Engineer: The target is the Holliday junction resolvase RecU from Pseudomonadota: MRNTGKPTERMFEGSIDALGKQGYYYRIKDAAAIKGLTGRVGTGVDATPSDYICAVKGTTFFCEVKSTQHATLFEFKMLQKGQNAHGKRIIAAGGNYLVMIHRMLTDEWFLVAKKTLVDHETATGRKSITWEELGTFRCTVEKTPAGTRPRW

The starting binder is a nanobody: QVQLQESGGGLVQAGGSLRLSCAASERLSSIDYVGWFRQAPGREREFLAQIMWSIGVTYYAESVKDRTTISRDNAKNTVYLEMNNLNADDTGIYFCAASRGYYGYKAEYFDYWGQGTQVTVSS

The two are predicted to dock like this:
């Protein structure tokens, strides 16, 4: 029950559910989940483009949802390489690709375009971004009995 | 390259509301984020709100989230800030700012800034 009991994905999903008719998400199954259903490793399944496909208030986007306990920064290695390749193609086609970041130590949430993180890496040469640098991407949050979640 | 012009400032009574506009000289579709900041005399610029232009997601500073709304009009290439229940602490110069997607090596988070518009709240 390592991260399987962790509230990050449940809180993210709940945040969209709270929008009622204005929110929709679909969790994309990864290759490991499909392997568990078929018993075969890597058969016919490519890396998924993201963790979710979402529609919120009339805009559709792909979304990665990540959490970390790092005290000072978010490391770009948290973004899966297969998803990075899909993300670049989606951005190049003019699509929307977002990253929702849960800072576990402070229970803060940040929503940032993947393009913003890619541009930051290109401009600075760094493989990370500090929580201070992410400050203006901090979501408004709702408190629930289970913790905080972003408000859309 | 992108020029931003704020309007709608002036004198407002305590308990009243402000509605500011930020018109851009170019299409904001090439801009990732547009935001509002304010600066009271002797203080640093304070983030108030921003909008992710491509999808319309809004962000608010905790201190003003309950009384502030940022919105956009794609056709007019304009971003708006509304703030209610004003008090004397809201007096200052309000700035519109825009970002093209990165800012990690600059002193400020935004690449383009308007000249600002003064808002003064009287009792």
């Amino acid at each position: 029950m390592r991260n399987t009991g962790k509230p990050t994905e449940r809180m993210f999903e709940g945040s969209i559910d709270a929008l009622g008719k204005q929110g929709y998400y679909y969790r994309i199954k990864d290759a490991a989940a499909i392997k568990g259903l078929t018993g075969r490793v890597g058969t016919g399944v490519d890396a998924t483009p993201s963790d979710y496909i979402c529609a919120v208030k009339g805009t559709t986007f792909f979304c990665e949802v990540k959490s970390t306990q790092h005290a000072t920064l978010f490391e770009f290695k948290m973004l899966q390489k297969g998803q990075n390749a899909h993300g670049k193609r989606i951005i190049a086609a003019g699509g929307n690709y977002l990253v929702m970041i849960h800072r576990m130590l402070t229970d803060e949430w940040f929503l940032v375009a993947k393009k913003t993180l890619v541009d930051h890496e290109t401009a600075t040469g760094r493989k990370s971004i500090t929580w201070e640098e992410l400050g203006t991407f901090r979501c408004t949050v709702e408190k629930t009995p289970a913790g905080t979640r972003p408000r859309w | 390259q992108v020029q931003l012009q704020e309007s709608g400032g002036g004198l407002v009574q305590a308990g009243g509301s402000l509605r500011l506009s930020c018109a851009a000289s170019e299409r904001l579709s090439s801009i990732d984020y547009v935001g509002w900041f304010r600066q009271a005399p002797g203080r640093e610029r304070e983030f108030l709100a921003q909008i992710m232009w491509s999808i319309g997601v809004t962000y608010y500073a905790e201190s003003v989230k309950d009384r502030t709304t940022i919105s956009r009009d794609n056709a007019k290439n304009t971003v708006y800030l509304e703030m209610n229940n004003l008090n004397a602490d809201d007096t200052g110069i309000y700035f519109c700012a825009a970002s093209r997607g990165y800012y990690g090596y600059k002193a400020e988070y935004f690449d383009y800034w308007g000249q600002g518009t003064q808002v003064t709240v009287s009792s």

How does it sit?

Analyst: Every structure and outcome here is a model's prediction, plausible but untested by experiment. Numbering runs sequentially along each chain, with no antibody scheme.

The binder's CDR2 loop lies against the target's strands, around Leu98 and Leu111. CDR1 and CDR3 meet the target helix bearing Lys115, Thr116 and Asp119, and several binder aromatics gather around the target's loop residues Thr136 and Phe137.

Engineer: What does valine in place of the binder's Tyr33 do?

Analyst: This CDR1 tyrosine hydrogen-bonds to the target's Thr116 and Ala113 backbone and rests against Phe137. Predicted affinity falls sharply. No reliable pose emerges, but valine probably lacks the reach, and it has no hydroxyl.

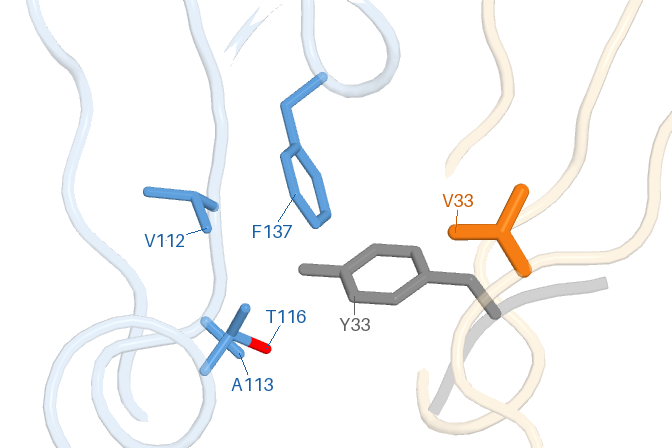
Valine (orange) in place of Tyr33 (gray), with target residues Ala113, Thr116 and Phe137 in blue. Here and below, any dashes link polar atoms that lie close in one sampled model; only those that persist from model to model count as bonds in the text.

Engineer: And tryptophan in place of its neighbor Asp32?

Analyst: The aspartate forms a salt bridge with target Lys115, close to the like charge of Asp119. The variant scores below the parent, the best design so far. Its placement is uncertain, though losing the charge pair is a plausible cost.

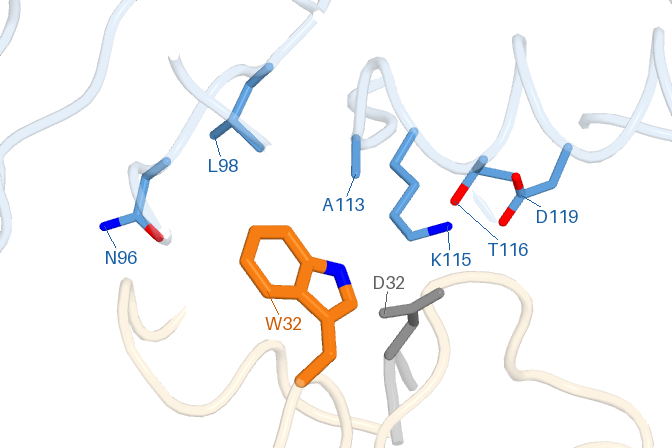
Tryptophan in place of Asp32, near target Lys115 and Asp119.

Engineer: In CDR2, what about aspartate in place of Tyr59?

Analyst: Tyr59 hydrogen-bonds to the backbone of target Leu111 and lies against that residue and Phe137. The substitution is strongly disfavored by the calculation, with no dependable pose. A short, charged side chain presumably suits this nonpolar patch poorly.

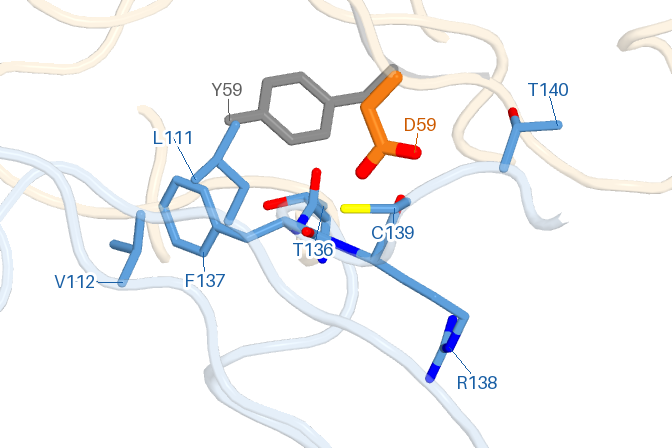
Aspartate in place of Tyr59, overlaid on the parent's pose near target Leu111 and Phe137.

Engineer: Glycine in place of Ile55?

Analyst: This CDR2 isoleucine covers target Thr59, Asn96 and Leu98, and its backbone hydrogen-bonds to Thr59. Glycine comes out far behind. The binding geometry is unclear, but removing the side chain likely sacrifices packing and loosens the loop.

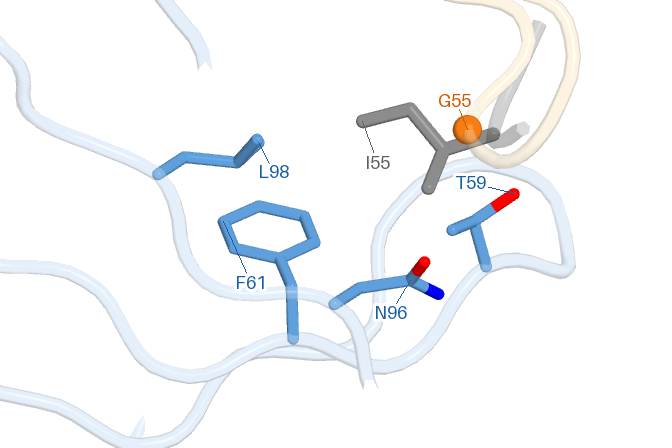
Glycine in place of Ile55, near target Thr59, Asn96 and Leu98.

Engineer: How does arginine fare in place of Tyr33?

Analyst: It replaces the ring that links target Ala113, Thr116 and Phe137, and it scores far below the parent. No convincing pose results. Length and hydrogen-bond donors apparently cannot stand in for tyrosine.

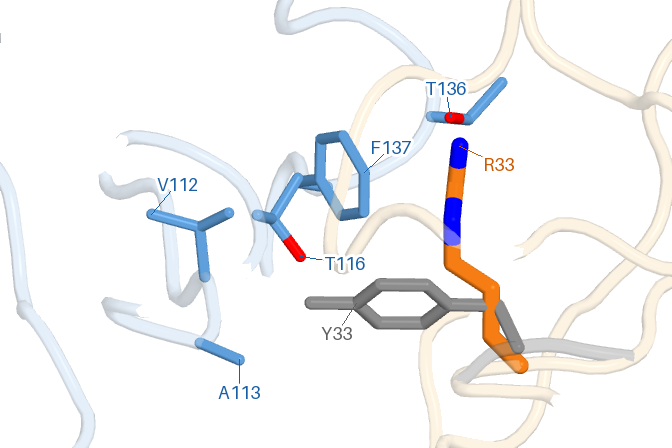
Arginine in place of Tyr33, overlaid on the parent's pose near target Thr116 and Phe137.

Engineer: Asparagine in place of Ile55?

Analyst: That puts a polar group of similar size where isoleucine meets target Thr59, Asn96 and Leu98. Predicted affinity falls steeply, and the pose is unresolved. Together with glycine, this suggests the site needs nonpolar bulk.

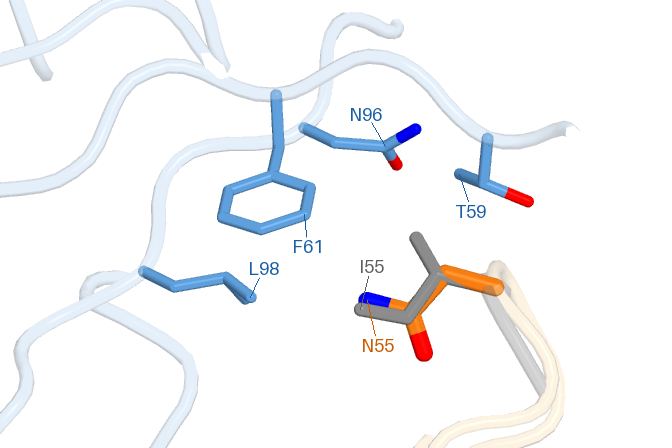
Asparagine in place of Ile55, overlaid on the parent's pose near target Thr59, Asn96 and Leu98.

Engineer: In CDR3, what about lysine in place of Gly101?

Analyst: The glycine only grazes target Lys115 and Asp119. Lysine comes out ahead, and this design becomes the parent. The new side chain merely brushes Asp119, though charge attraction may help. Elsewhere, binder Met52 gains contact with target Val112 and binder Tyr103 with target Ala123, while binder Tyr59 loses its packing against target Leu111, so the benefit could be indirect.

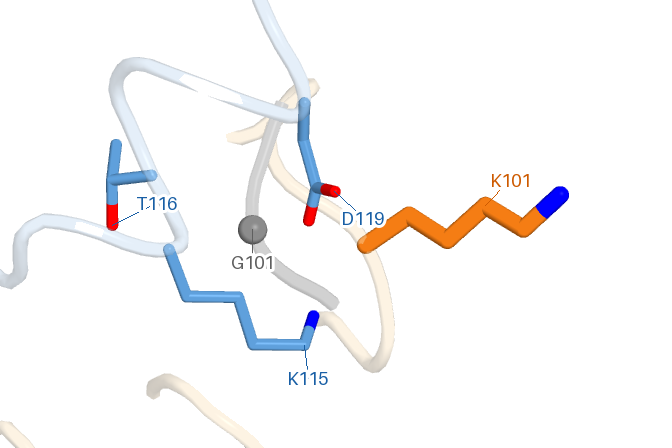
Lysine in place of Gly101, near target Lys115 and Asp119.

Engineer: Asparagine in place of Asp32?

Analyst: This keeps the shape but removes the charge that pairs with target Lys115 and sits near Asp119. The calculation strongly disfavors it. Asn32 holds no stable contact. Binder Gln50 loses a hydrogen bond to target Thr136 and binder Tyr103 leaves target Ala123, although binder Tyr105 now reaches Thr136. The salt bridge seems to outweigh any repulsion, but the contacts don't explain why asparagine costs more than tryptophan.

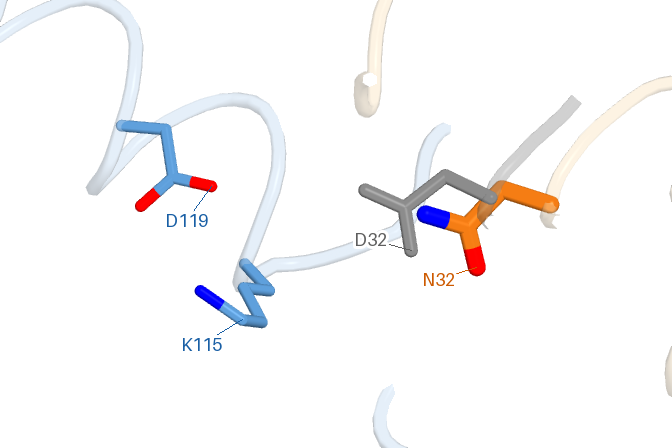
Asparagine in place of Asp32, near target Lys115 and Asp119.

Engineer: Leucine in place of Tyr102?

Analyst: In the current parent, this CDR3 ring lies against target Thr116 and Phe137. Leucine scores far lower. It only skims both, and at target Thr136 the backbone bond from binder Gln50 disappears as binder Tyr105 moves in. A broad ring probably fills the space better.

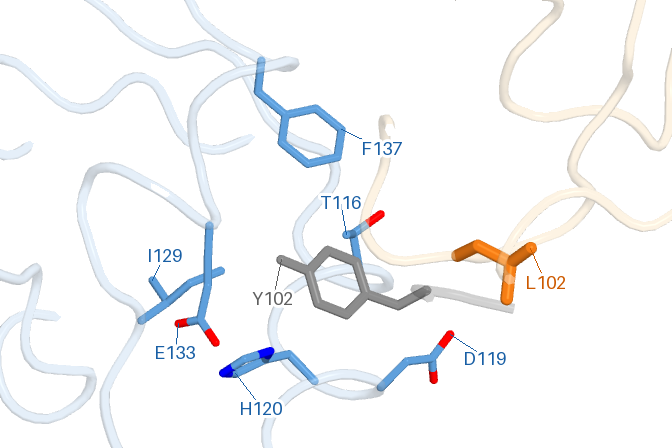
Leucine in place of Tyr102, near target Thr116, His120 and Phe137.

Engineer: What if a round combines asparagine in place of Asp32, leucine in place of Ile55 and phenylalanine in place of Tyr102?

Analyst: On the target, the aspartate pairs with Lys115, the isoleucine covers Thr59, Asn96 and Leu98, and the tyrosine meets Thr116 and Phe137. The combination comes out far behind, without a trustworthy pose. Asn32 is costly alone and may be enough to explain it.

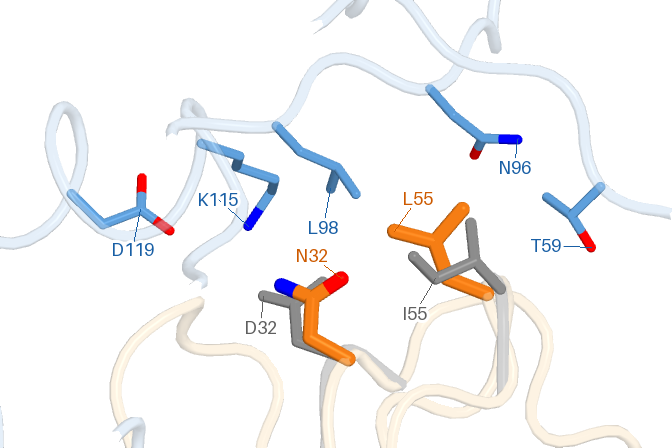
Leucine in place of Ile55 and asparagine in place of Asp32, overlaid on the parent's pose near target Leu98 and Lys115.

Engineer: Methionine in place of Ile55?

Analyst: The isoleucine still sits on target Thr59, Asn96 and Leu98. Predicted affinity falls. Methionine keeps those contacts and adds Phe61, but binder Met52 loses target Val112. A longer, flexible chain may disturb the neighboring fit.

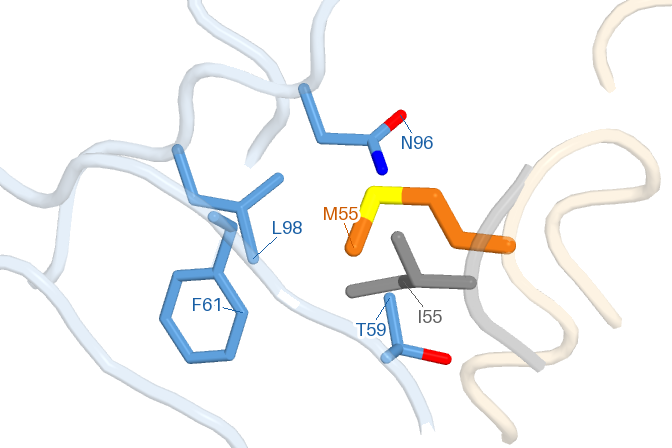
Methionine in place of Ile55, near target Thr59, Phe61, Asn96 and Leu98.

Engineer: How about isoleucine in place of Met52, leucine in place of Ile55 and lysine in place of Tyr59?

Analyst: These CDR2 residues span the target's strands: the methionine touches Leu98 and Val112, the isoleucine Thr59, Asn96 and Leu98, and the tyrosine the Leu111 backbone and nearby Phe137. The set is heavily disfavored. The model cannot place it reliably, and no single substitution can be blamed.

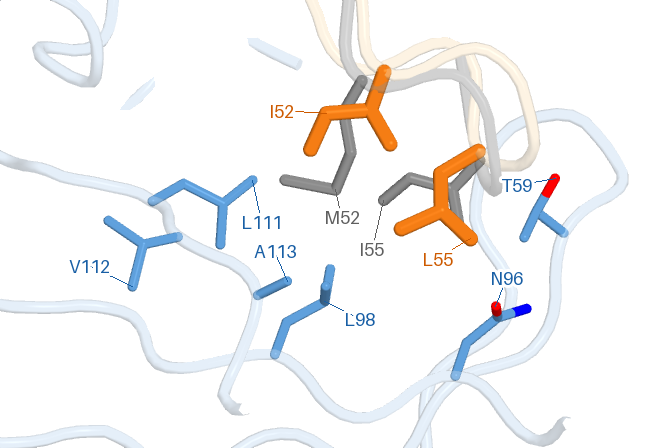
Leucine in place of Ile55 and isoleucine in place of Met52, overlaid on the parent's pose near target Leu98 and Val112.

Engineer: Histidine in place of Tyr33?

Analyst: In this parent, the tyrosine hydrogen-bonds to target Thr116 and leans on Phe137. Predicted affinity falls a long way. Histidine keeps the Phe137 contact but loses the bond, while binder Tyr105 picks up target Thr136. As with valine and arginine, what seems to be missing is a hydroxyl held at the tip of a ring.

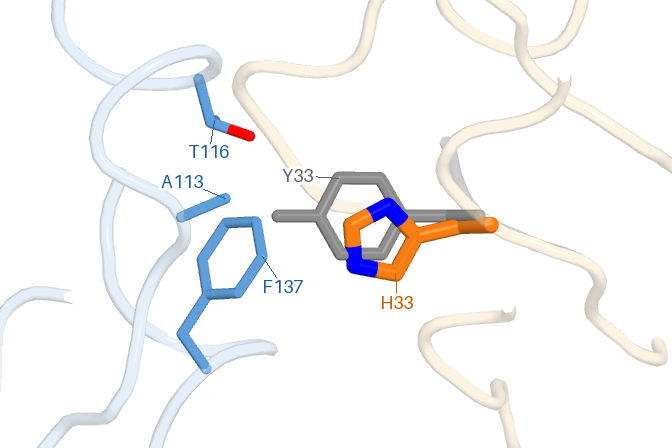
Histidine in place of Tyr33, near target Ala113, Thr116 and Phe137.

Engineer: And phenylalanine in place of both Tyr33 and Tyr105, with leucine in place of Tyr59?

Analyst: Tyr33 engages target Thr116 and Phe137, Tyr59 the target's Leu111 backbone and Phe137, and Tyr105, in CDR3, target Glu133. The variant scores far below the parent, and its pose is in doubt. Losing the hydrogen-bonding hydroxyls may matter, but the effects cannot be separated.

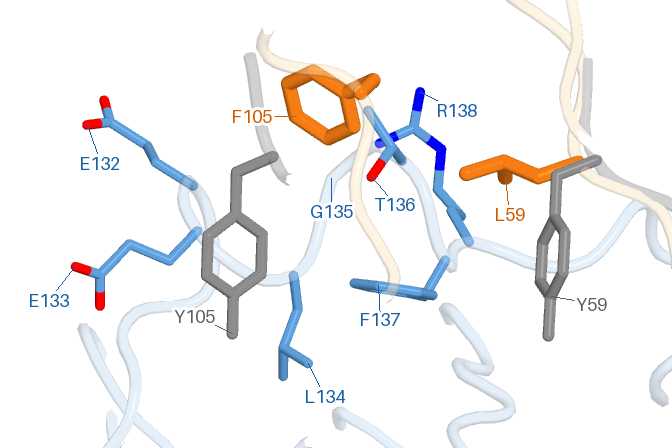
Leucine in place of Tyr59 and phenylalanine in place of Tyr105, overlaid on the parent's pose near target Glu133 and Phe137.

Engineer: What does leucine in place of Ile55 do alone?

Analyst: It shifts a branch in the side chain that covers target Thr59, Asn96 and Leu98, and it comes out behind. Leucine misses Asn96, and binder Met52 again loses target Val112. Nonpolar replacements cost less than glycine or asparagine, but isoleucine's shape appears to fit best.

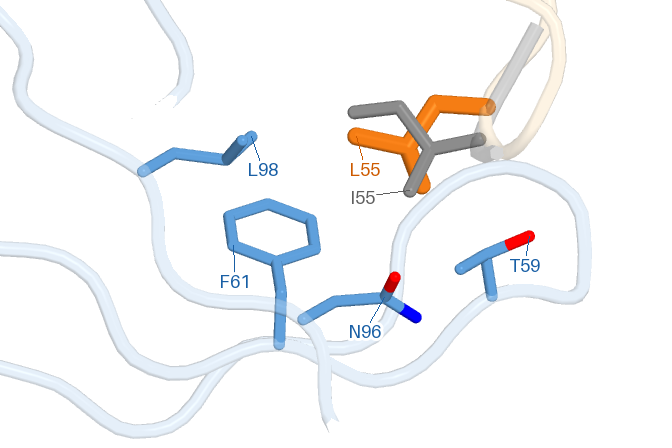
Leucine in place of Ile55, near target Thr59, Asn96 and Leu98.

Engineer: Tyrosine in place of Val57?

Analyst: This CDR2 valine touches only target Leu111. Predicted affinity rises sharply, and the substitution is carried forward. Tyrosine keeps that contact, reaches target Cys139 and Trp152, and hydrogen-bonds to the Arg151 backbone. It likely covers surface that valine is too short to reach.

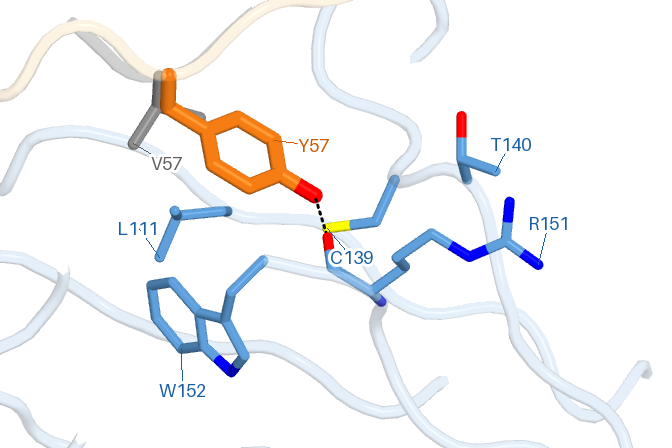
Tyrosine in place of Val57, near target Leu111, Cys139, Arg151 and Trp152.

Engineer: In CDR3, what about phenylalanine in place of Tyr102, lysine in place of Tyr105 and proline in place of Lys106?

Analyst: Tyr102 now rests on target Thr116 and Phe137 and hydrogen-bonds to Thr136. Tyr105 lies along target Glu132, Glu133 and Thr136, bonding to Glu132, while Lys106 has no lasting contact. The calculation favors the trio, which becomes the parent.

Phe102 keeps the ring's packing, adds target His120 and Ile129, and forms a backbone-to-backbone hydrogen bond with His120. Lys105 makes a salt bridge with target Glu132, and Pro106 settles against target Thr136. Binder Tyr109 also bonds to Thr136 and meets Phe137. Packing and charge pairing may both contribute, but no substitution is tested alone.

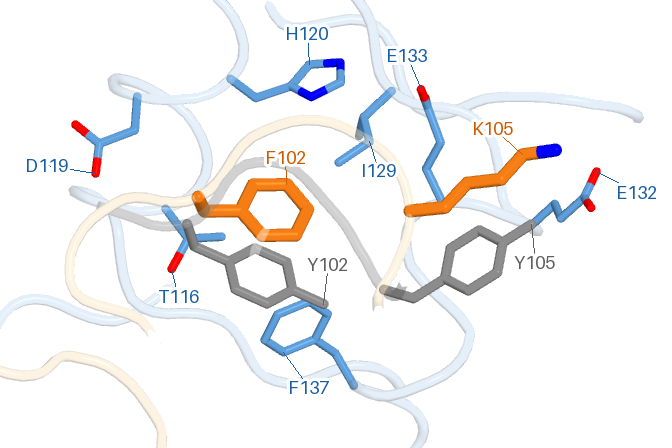
Phenylalanine in place of Tyr102 and lysine in place of Tyr105, near target His120, Ile129, Glu132 and Phe137.

Engineer: Valine in place of Met52?

Analyst: The methionine nestles among target Leu98, Leu111, Val112 and Ala113. Valine comes out far behind in the prediction. It makes no persistent contact, probably because it is too short. Binder Tyr59 gains target Thr136, but binder Tyr109 leaves target Phe137.

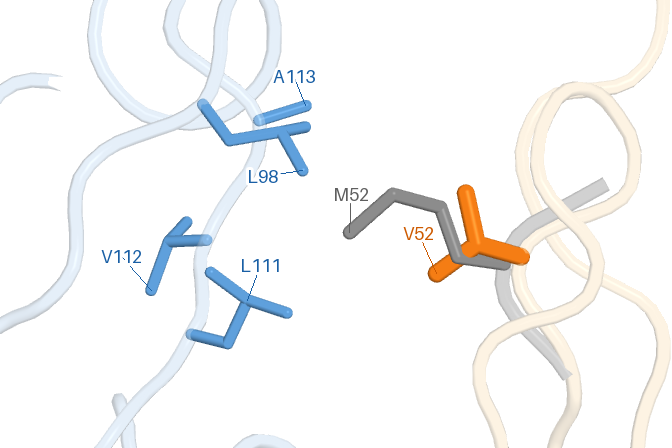
Valine in place of Met52, near target Leu98, Leu111, Val112 and Ala113.

Engineer: Which design is best overall?

Analyst: The one carrying Tyr57, Lys101, Phe102, Lys105 and Pro106. Its predicted affinity is far above the starting design's, and its interface is modelled with confidence. Its sequence is: QVQLQESGGGLVQAGGSLRLSCAASERLSSIDYVGWFRQAPGREREFLAQIMWSIGYTYYAESVKDRTTISRDNAKNTVYLEMNNLNADDTGIYFCAASRKFYGKPAEYFDYWGQGTQVTVSS

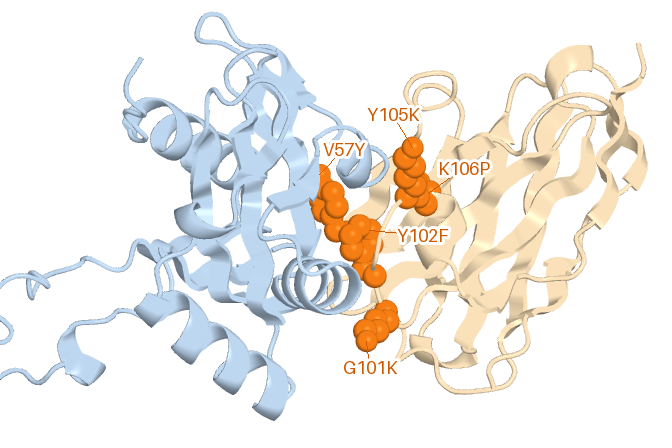
The final complex, with the target pale blue, the binder pale orange and side chains that differ from the start as orange spheres.

Engineer: So what does this target want from a binder?

Analyst: On the target's strands, the predictions favor closely fitted nonpolar side chains from CDR2: a long Met52 and a branched Ile55, with Tyr57 and Tyr59 both packing and bonding to the target's backbone. In CDR1, they favor an acidic Asp32 opposite target Lys115, and Tyr33 linking target Thr116 and Phe137. In CDR3, they favor Lys101 near target Asp119, an aromatic ring at position 102 and, as a set, Phe102, Lys105 and Pro106, with that lysine facing target Glu132.

They disfavor shortening the side chains that carry the packing, putting polar or charged groups at binder positions 55 or 59, neutralizing Asp32 and replacing Tyr33. Even conservative substitutions can cost predicted affinity at these anchors, while the largest gain comes from extending a small side chain onto neighboring target surface.